# Designing a nanobody against the S1 domain of Helicobacter pylori ribonuclease R

This site on the S1 motif domain of Helicobacter pylori ribonuclease R mixes exposed hydrophobic side chains with lysines and glutamates. A binder has to cover the greasy surface without stranding the neighboring charges away from water. All structures and outcomes here were computed, not measured, and may be mistaken.

Target sequence: LELLEKEFLGVVLEVKDWVVVGLKEFIGLKVLVKTNKVFKPLEKVRVTITHADLILGQVRGEITERIKEHVS

Starting nanobody: QVQLQESGGGLVQAGGSLRLSCAASGTISSNDPLGWYRQAPGKERELVAGIMSPDRLYYADSVKSRFTISRDNAKNTVYLQMNSLKPEDTAVYYCAAVDLGEDFPTYWGQGTQVTVSS

This is the structural model for those sequences.
Amino acid sequence: LELLEKEFLGVVLEVKDWVVVGLKEFIGLKVLVKTNKVFKPLEKVRVTITHADLILGQVRGEITERIKEHVS
Amino acid sequence: QVQLQESGGGLVQAGGSLRLSCAASGTISSNDPLGWYRQAPGKERELVAGIMSPDRLYYADSVKSRFTISRDNAKNTVYLQMNSLKPEDTAVYYCAAVDLGEDFPTYWGQGTQVTVSS
């Protein structure tokens, strides 16, 4: 309920048919993202949750931003 | 504040093996994603292996079946076993960890050189 319409920080955990994002604030919660954009594991991203089916254990969302850090 | 220190790099002939270690100076949660990157001269840094969550491992296609990542939580240490090394594996290898805590930082080690001669 309160998860919808909010943005969350997360880390890309896996990239297969779906991108799997682990949320910073909810360590056990994985968000599935269907996208044609290319992401890599360990990328930091910002996501929104668009659908939650807790009976099936599925949470889906959209990646709204790549979070880049300086590499030095 | 976590500091990462890599060790185990060096010069090895093609076909050989090396084991890299990454020691953390502070506690890293078992849920914090971490991995090994490498960067060869003139190329972008690339993730070669990672422990994304307690049950989720990542390997780049170029190292799959040859490299094995593992972790010893009691020792606060991450390892990369590199077998069947090729000249193409020559690079500086970096350990990195993403702290899922308040500031959400990525910690990087200083790097360790791996050179594979033909």

Numbering runs sequentially along each chain, not by an antibody scheme. A script chose the swaps, always in the binder, and each variant was built on and compared with the best design so far, called the current lead.

## CDR1 and the CDR3 loop

L34→N changed a CDR1 leucine that only grazed target L42. The variant was predicted to preserve affinity, and the starting design remained the current lead. The asparagine was just as peripheral. Binder N31 lost its packing on target I27 and binder G101 its backbone hydrogen bond to target K24, apparently at little net cost.

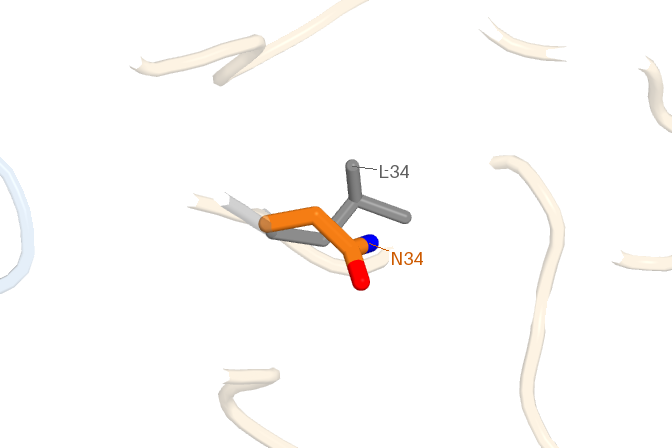
L34→N, with no target residue near enough to draw; close-ups show old side chains in gray, new ones in orange and target residues in blue. Dashes in these pictures mark polar contacts in a single prediction; the text counts only contacts that most of the models share.

F104→W replaced a CDR3 phenylalanine that packed against target L9, G10, K24 and K44 and made a backbone hydrogen bond to that last lysine. The modelled grip loosened sharply. No reliable bound arrangement emerged, perhaps because the larger indole did not fit between the lysines.

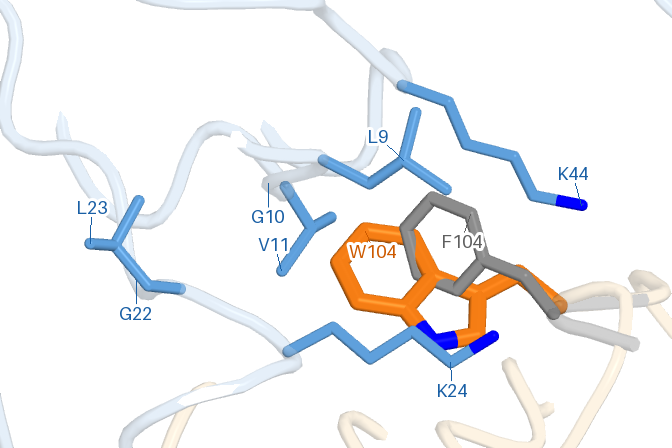
F104→W beside target L9, G10, K24 and K44.

G101→D/F104→L/P105→Y altered the same phenylalanine, the glycine bonded to target K24, and a proline that brushed target K44 and E69. In a word, the prediction was worse. L104 kept the phenylalanine's contacts, but D101 lost the hydrogen bond, Y105 hardly reached the target, and binder P33 came off target V11. New salt bridges, from binder E44 to target K40 and binder D103 to target K24, evidently did not compensate.

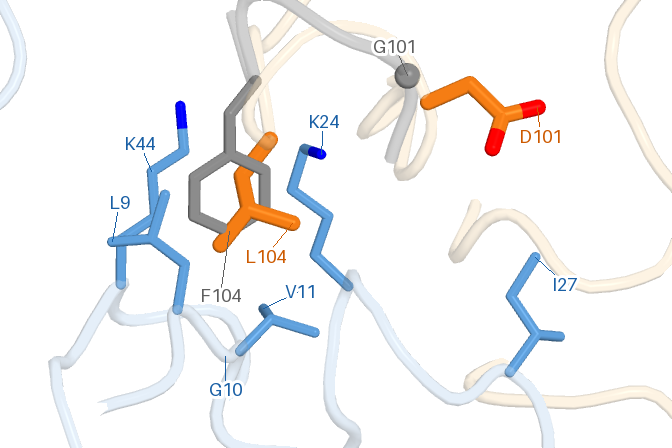
F104→L and G101→D near target L9, K24, I27 and K44.

P33→G/E102→D/F104→L changed a CDR1 proline resting on target V11 and L42, a glutamate at the fringe of target K24, and the phenylalanine. Predicted binding deteriorated severely, leaving no trustworthy complex. Since L104 had held its contacts before, losing the rigid proline was a plausible cause, though not an isolated one.

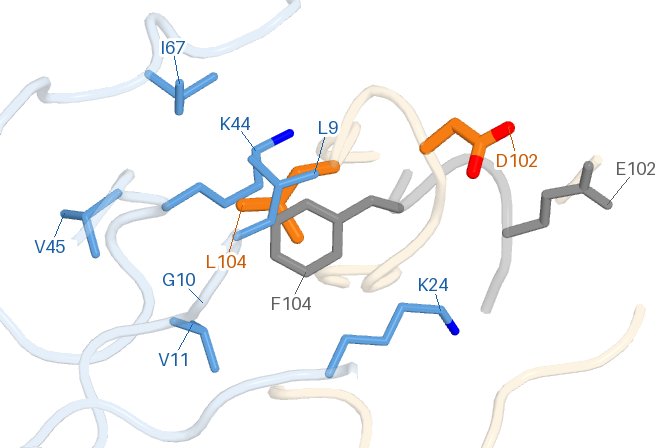
F104→L and E102→D near target L9, V11, K24 and K44.

L34→K/E102→Y/T106→H combined two marginal positions, near target L42 and K24, with a CDR3 threonine hydrogen-bonded to target K44 and E69. The set was judged likely to be very detrimental to binding. The model found no convincing placement, and a bulkier histidine may have been unable to reproduce the threonine's bonds.

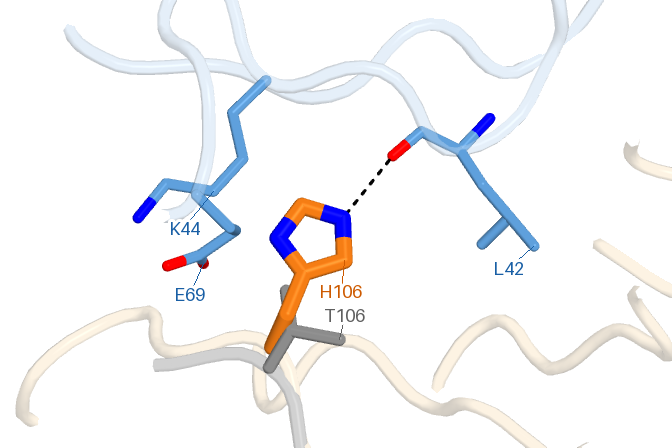
T106→H beside target L42, K44 and E69.

L34→V/M52→I/F104→L took in the leucine near target L42, the phenylalanine between the target lysines, and a CDR2 methionine lying across target L13, P41 and L42. The variant was predicted to lower affinity greatly. Its position on the target was unresolved; branched isoleucine might have followed that surface less well than flexible methionine.

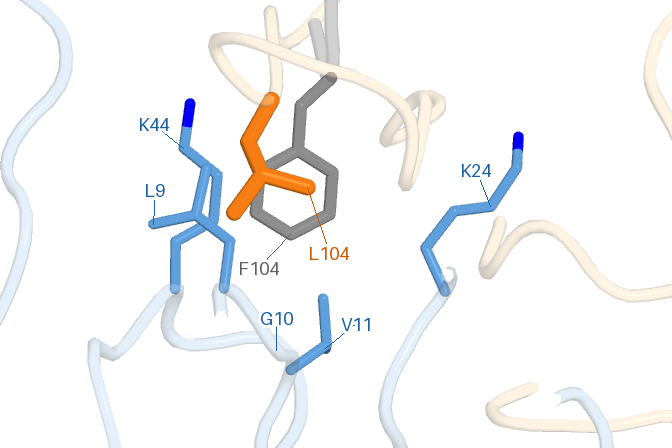
F104→L among target L9, G10, V11, K24 and K44.

## CDR2 and the strand carrying target L13 and E14

S53→T changed a CDR2 serine that had no consistent contact with the target. The computed grip tightened, and this variant became the current lead. The threonine packed on target L13, suggesting that its extra methyl group covered exposed hydrophobic surface while the hydroxyl was retained.

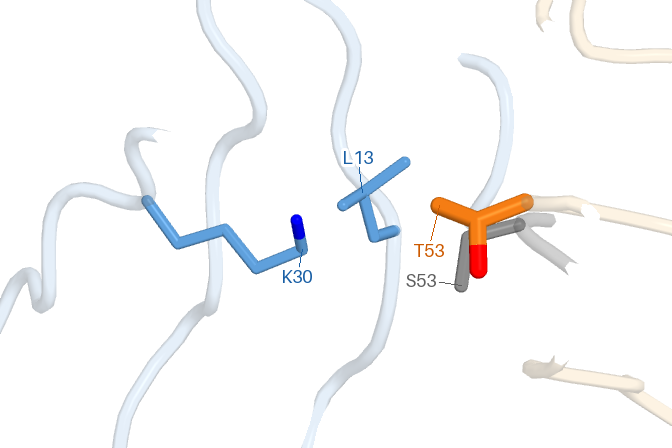
S53→T beside target L13 and K30.

P33→N/G101→S/T106→R replaced the proline on target V11, the glycine bonded to target K24 and the threonine bonded to target K44. The forecast, in short, was much worse. With no dependable complex to inspect, the cause stayed open, although an arginine beside a target lysine could have brought charge repulsion.

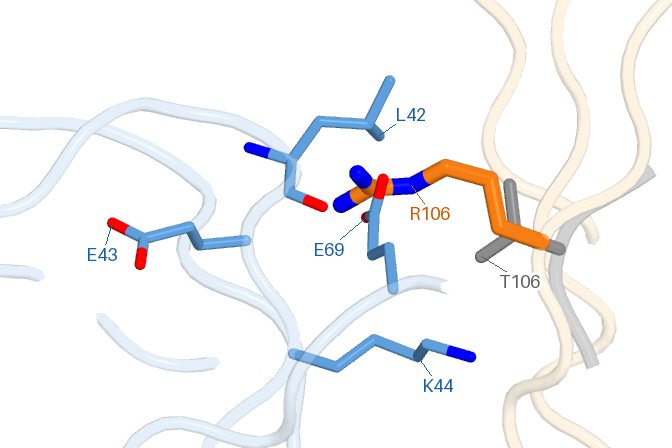
T106→R, laid onto the earlier design's pose, near target K44 and E69.

P33→N/G35→A/R56→K changed that proline, a CDR1 glycine skimming target L42, and a CDR2 arginine that formed a salt bridge with target E14. Expected binding fell far below the current lead's, and no clear binding mode appeared. Lysine kept the positive charge, so the CDR1 swaps were reasonable suspects, but the effects could not be separated.

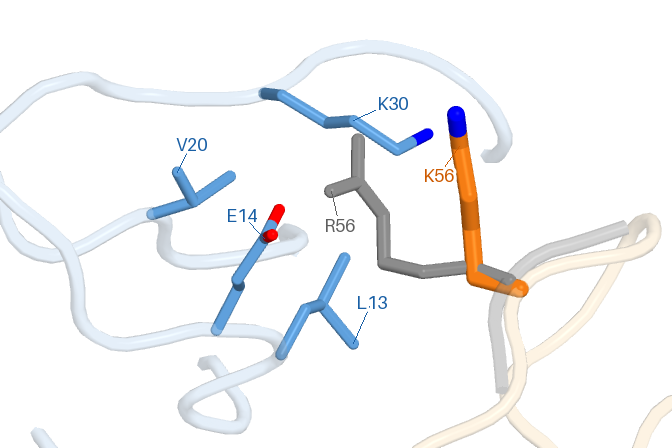
R56→K, laid onto the earlier design's pose, near target L13, E14 and K30.

R56→L/V98→I/E102→P replaced the arginine paired with target E14, a CDR3 valine on target L42 and K44, and the glutamate just reaching target K24. The combination was predicted to benefit binding and became the current lead, with T53 retained. L56 packed against target E14, I98 added target V11 to the valine's contacts, and P102 stayed peripheral. Framework E44 of the binder also gained a salt bridge to target K40. Fuller hydrophobic coverage or a stiffer loop may have helped, but no single swap could be credited.

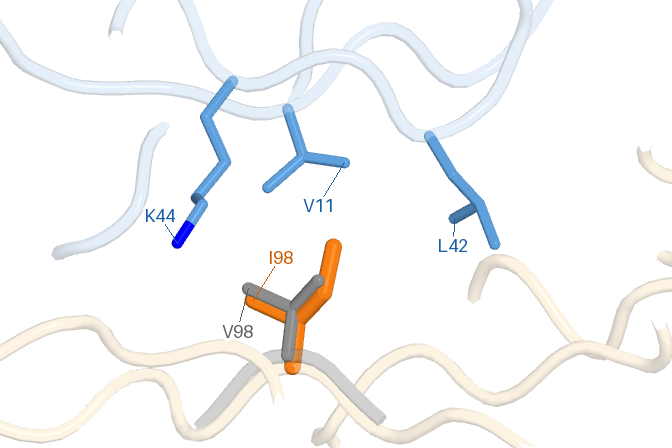
V98→I against target V11, L42 and K44.

## CDR3 beside target K24 and I27

G101→A changed a glycine that, in the current lead, only skirted target K24. The variant was predicted to lower affinity. Alanine made the same faint contact, so the contacts did not explain the loss. The loop may have needed a backbone shape that glycine adopts most easily.

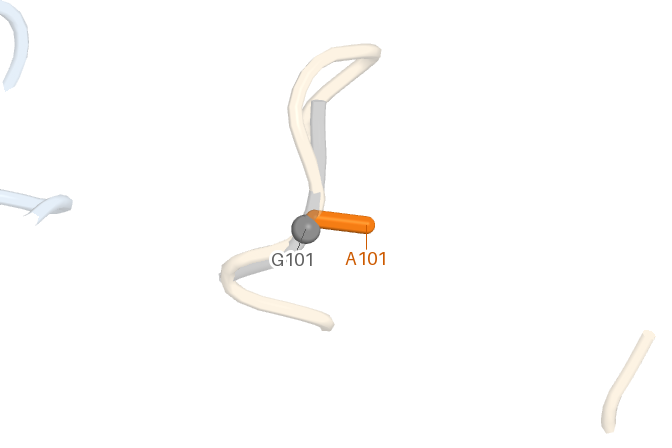
G101→A, with no target residue close enough to be drawn.

N31→V/L100→V/F104→Y altered a CDR1 asparagine grazing target I27, a CDR3 leucine packed on target K24 and I27, and the phenylalanine, which by now also touched target V11. The modelled hold weakened drastically, with no credible docking. Valine's shorter reach and tyrosine's added hydroxyl were both possible causes.

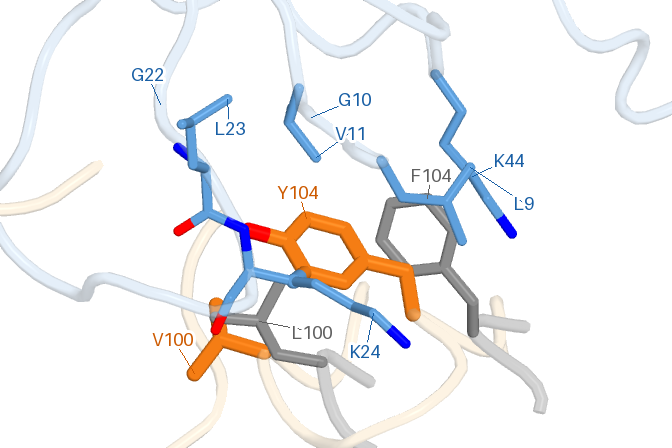
F104→Y and L100→V near target L9, G10, V11 and K24.

L100→G removed the side chain lying on target K24 and I27. The computed verdict was far worse. Glycine left target I27 and scarcely met target K24, and the bridge from binder E44 to target K40 disappeared. New packing of binder P33 on target L42 and binder L56 on target L13 did not make up for it. The leucine probably mattered because it covered the isoleucine and the lysine's hydrocarbon stem.

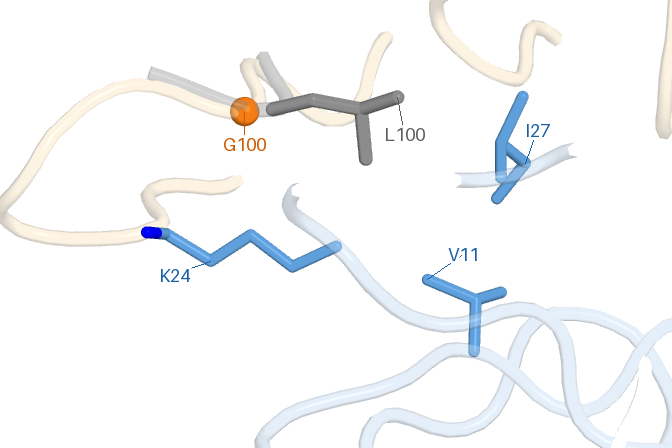
L100→G near target V11, K24 and I27.

L56→W/I98→W/L100→M replaced the leucine on target E14, the isoleucine on target V11, L42 and K44, and the leucine on target K24 and I27. Predicted binding declined steeply. No well-defined complex was obtained, possibly because the tryptophans crowded surfaces that smaller side chains already covered.

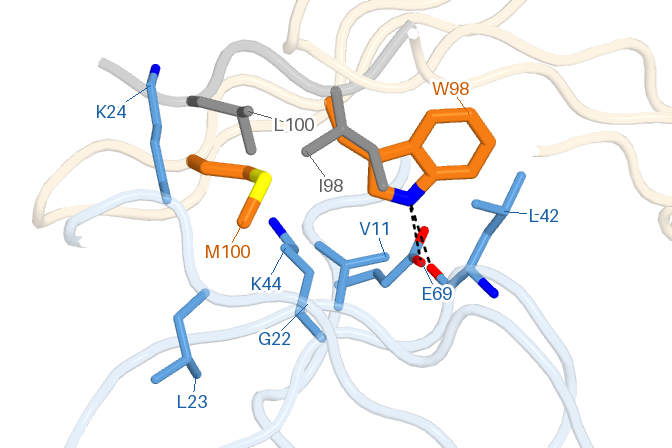
I98→W and L100→M near target V11, K24, L42 and K44.

L100→M/G101→Y/F104→N changed three residues around target K24: the leucine that also covered target I27, the adjacent glycine, and the phenylalanine reaching target L9 through V11 and K44. These swaps were expected to harm binding badly. The binder could not be placed with confidence, consistent with losing both a hydrophobic ring and the glycine's flexibility.

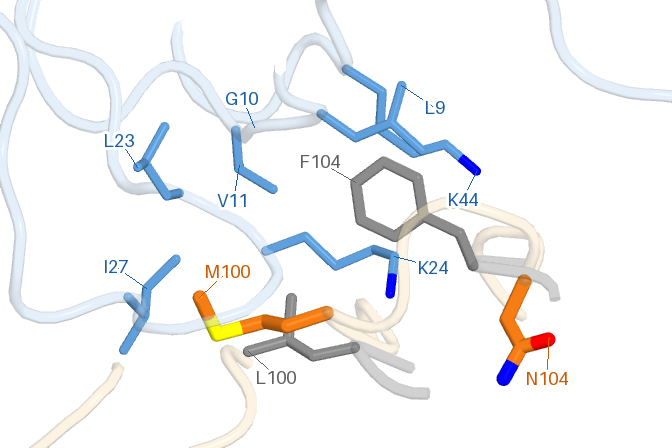
L100→M and F104→N, laid onto the earlier design's pose, near target L9, K24, I27 and K44.

## Around target L42

M52→F/L56→R/L100→E replaced the methionine on target L13, P41 and L42, the leucine on target E14, and the leucine on target K24 and I27. The variant was predicted to be strongly affinity-lowering and gave no reliable structure. Arginine had been accommodated at 56 earlier, which pointed toward the rigid ring at 52 or the charge at 100.

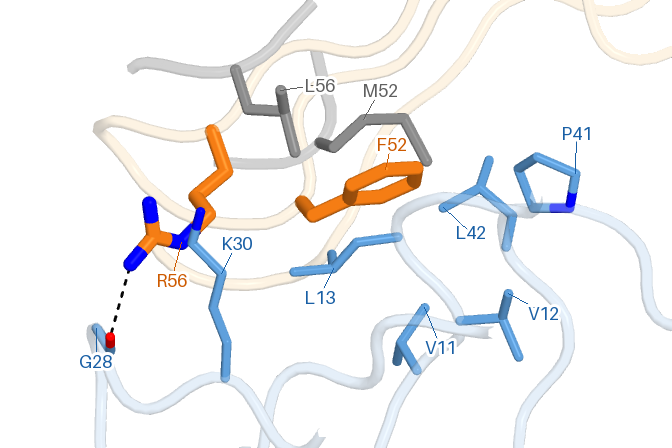
M52→F and L56→R near target L13, P41 and L42.

G35→L/I98→T/T106→L changed the glycine close to target L42, the isoleucine on target V11, L42 and K44, and the threonine bonded to target K44 and E69. The predicted grip slackened greatly, and the binding mode was uncertain. Putting a hydroxyl on hydrophobic surface while removing one between charges may have mismatched both sites.

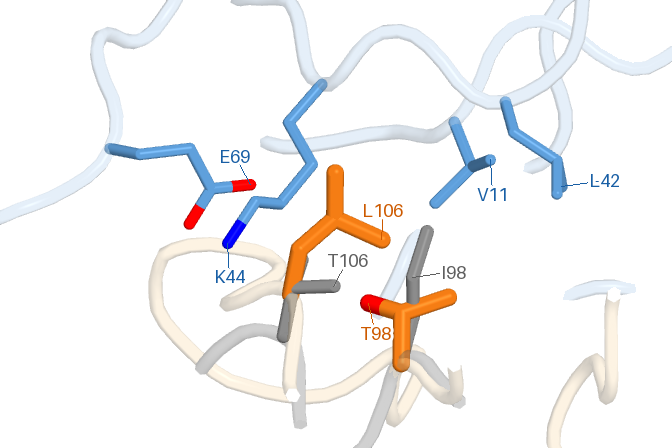
T106→L and I98→T, laid onto the earlier design's pose, near target V11, L42, K44 and E69.

## What the target wants

The best design carried S53→T/R56→L/V98→I/E102→P. It was predicted to bind far better than the start, with moderate confidence in the modelled interface.

Final sequence: QVQLQESGGGLVQAGGSLRLSCAASGTISSNDPLGWYRQAPGKERELVAGIMTPDLLYYADSVKSRFTISRDNAKNTVYLQMNSLKPEDTAVYYCAAIDLGPDFPTYWGQGTQVTVSS

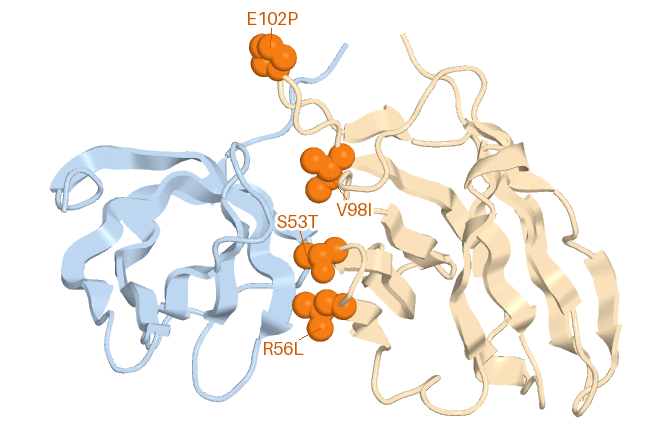
The whole final complex, with the target pale blue, the binder pale orange and side chains that differ from the start as orange spheres.

The predictions favored moderately sized hydrophobic side chains over the target's strands. Binder P33 and I98 covered target V11, while binder Y37, L47, M52 and Y58 shared the patch formed by target P41 and L42. Binder T53 reached target L13 and I27. The clearest single-swap evidence supported that threonine and three CDR3 residues: leucine at 100 over target K24 and I27, glycine at 101, and phenylalanine at 104 between target K24 and K44.

Polar partners remained at the edges, with binder T106 bonded to target K44 and E69 and binder E44 paired with target K40. A salt bridge to target E14 appeared dispensable, and binder position 34 tolerated asparagine.

The predictions argued against enlarging binder F104 to tryptophan, stripping the side chain from L100, or adding one at G101. Replacing binder P33, M52 or T106 also fared poorly, though only in combinations, so those cautions were less certain.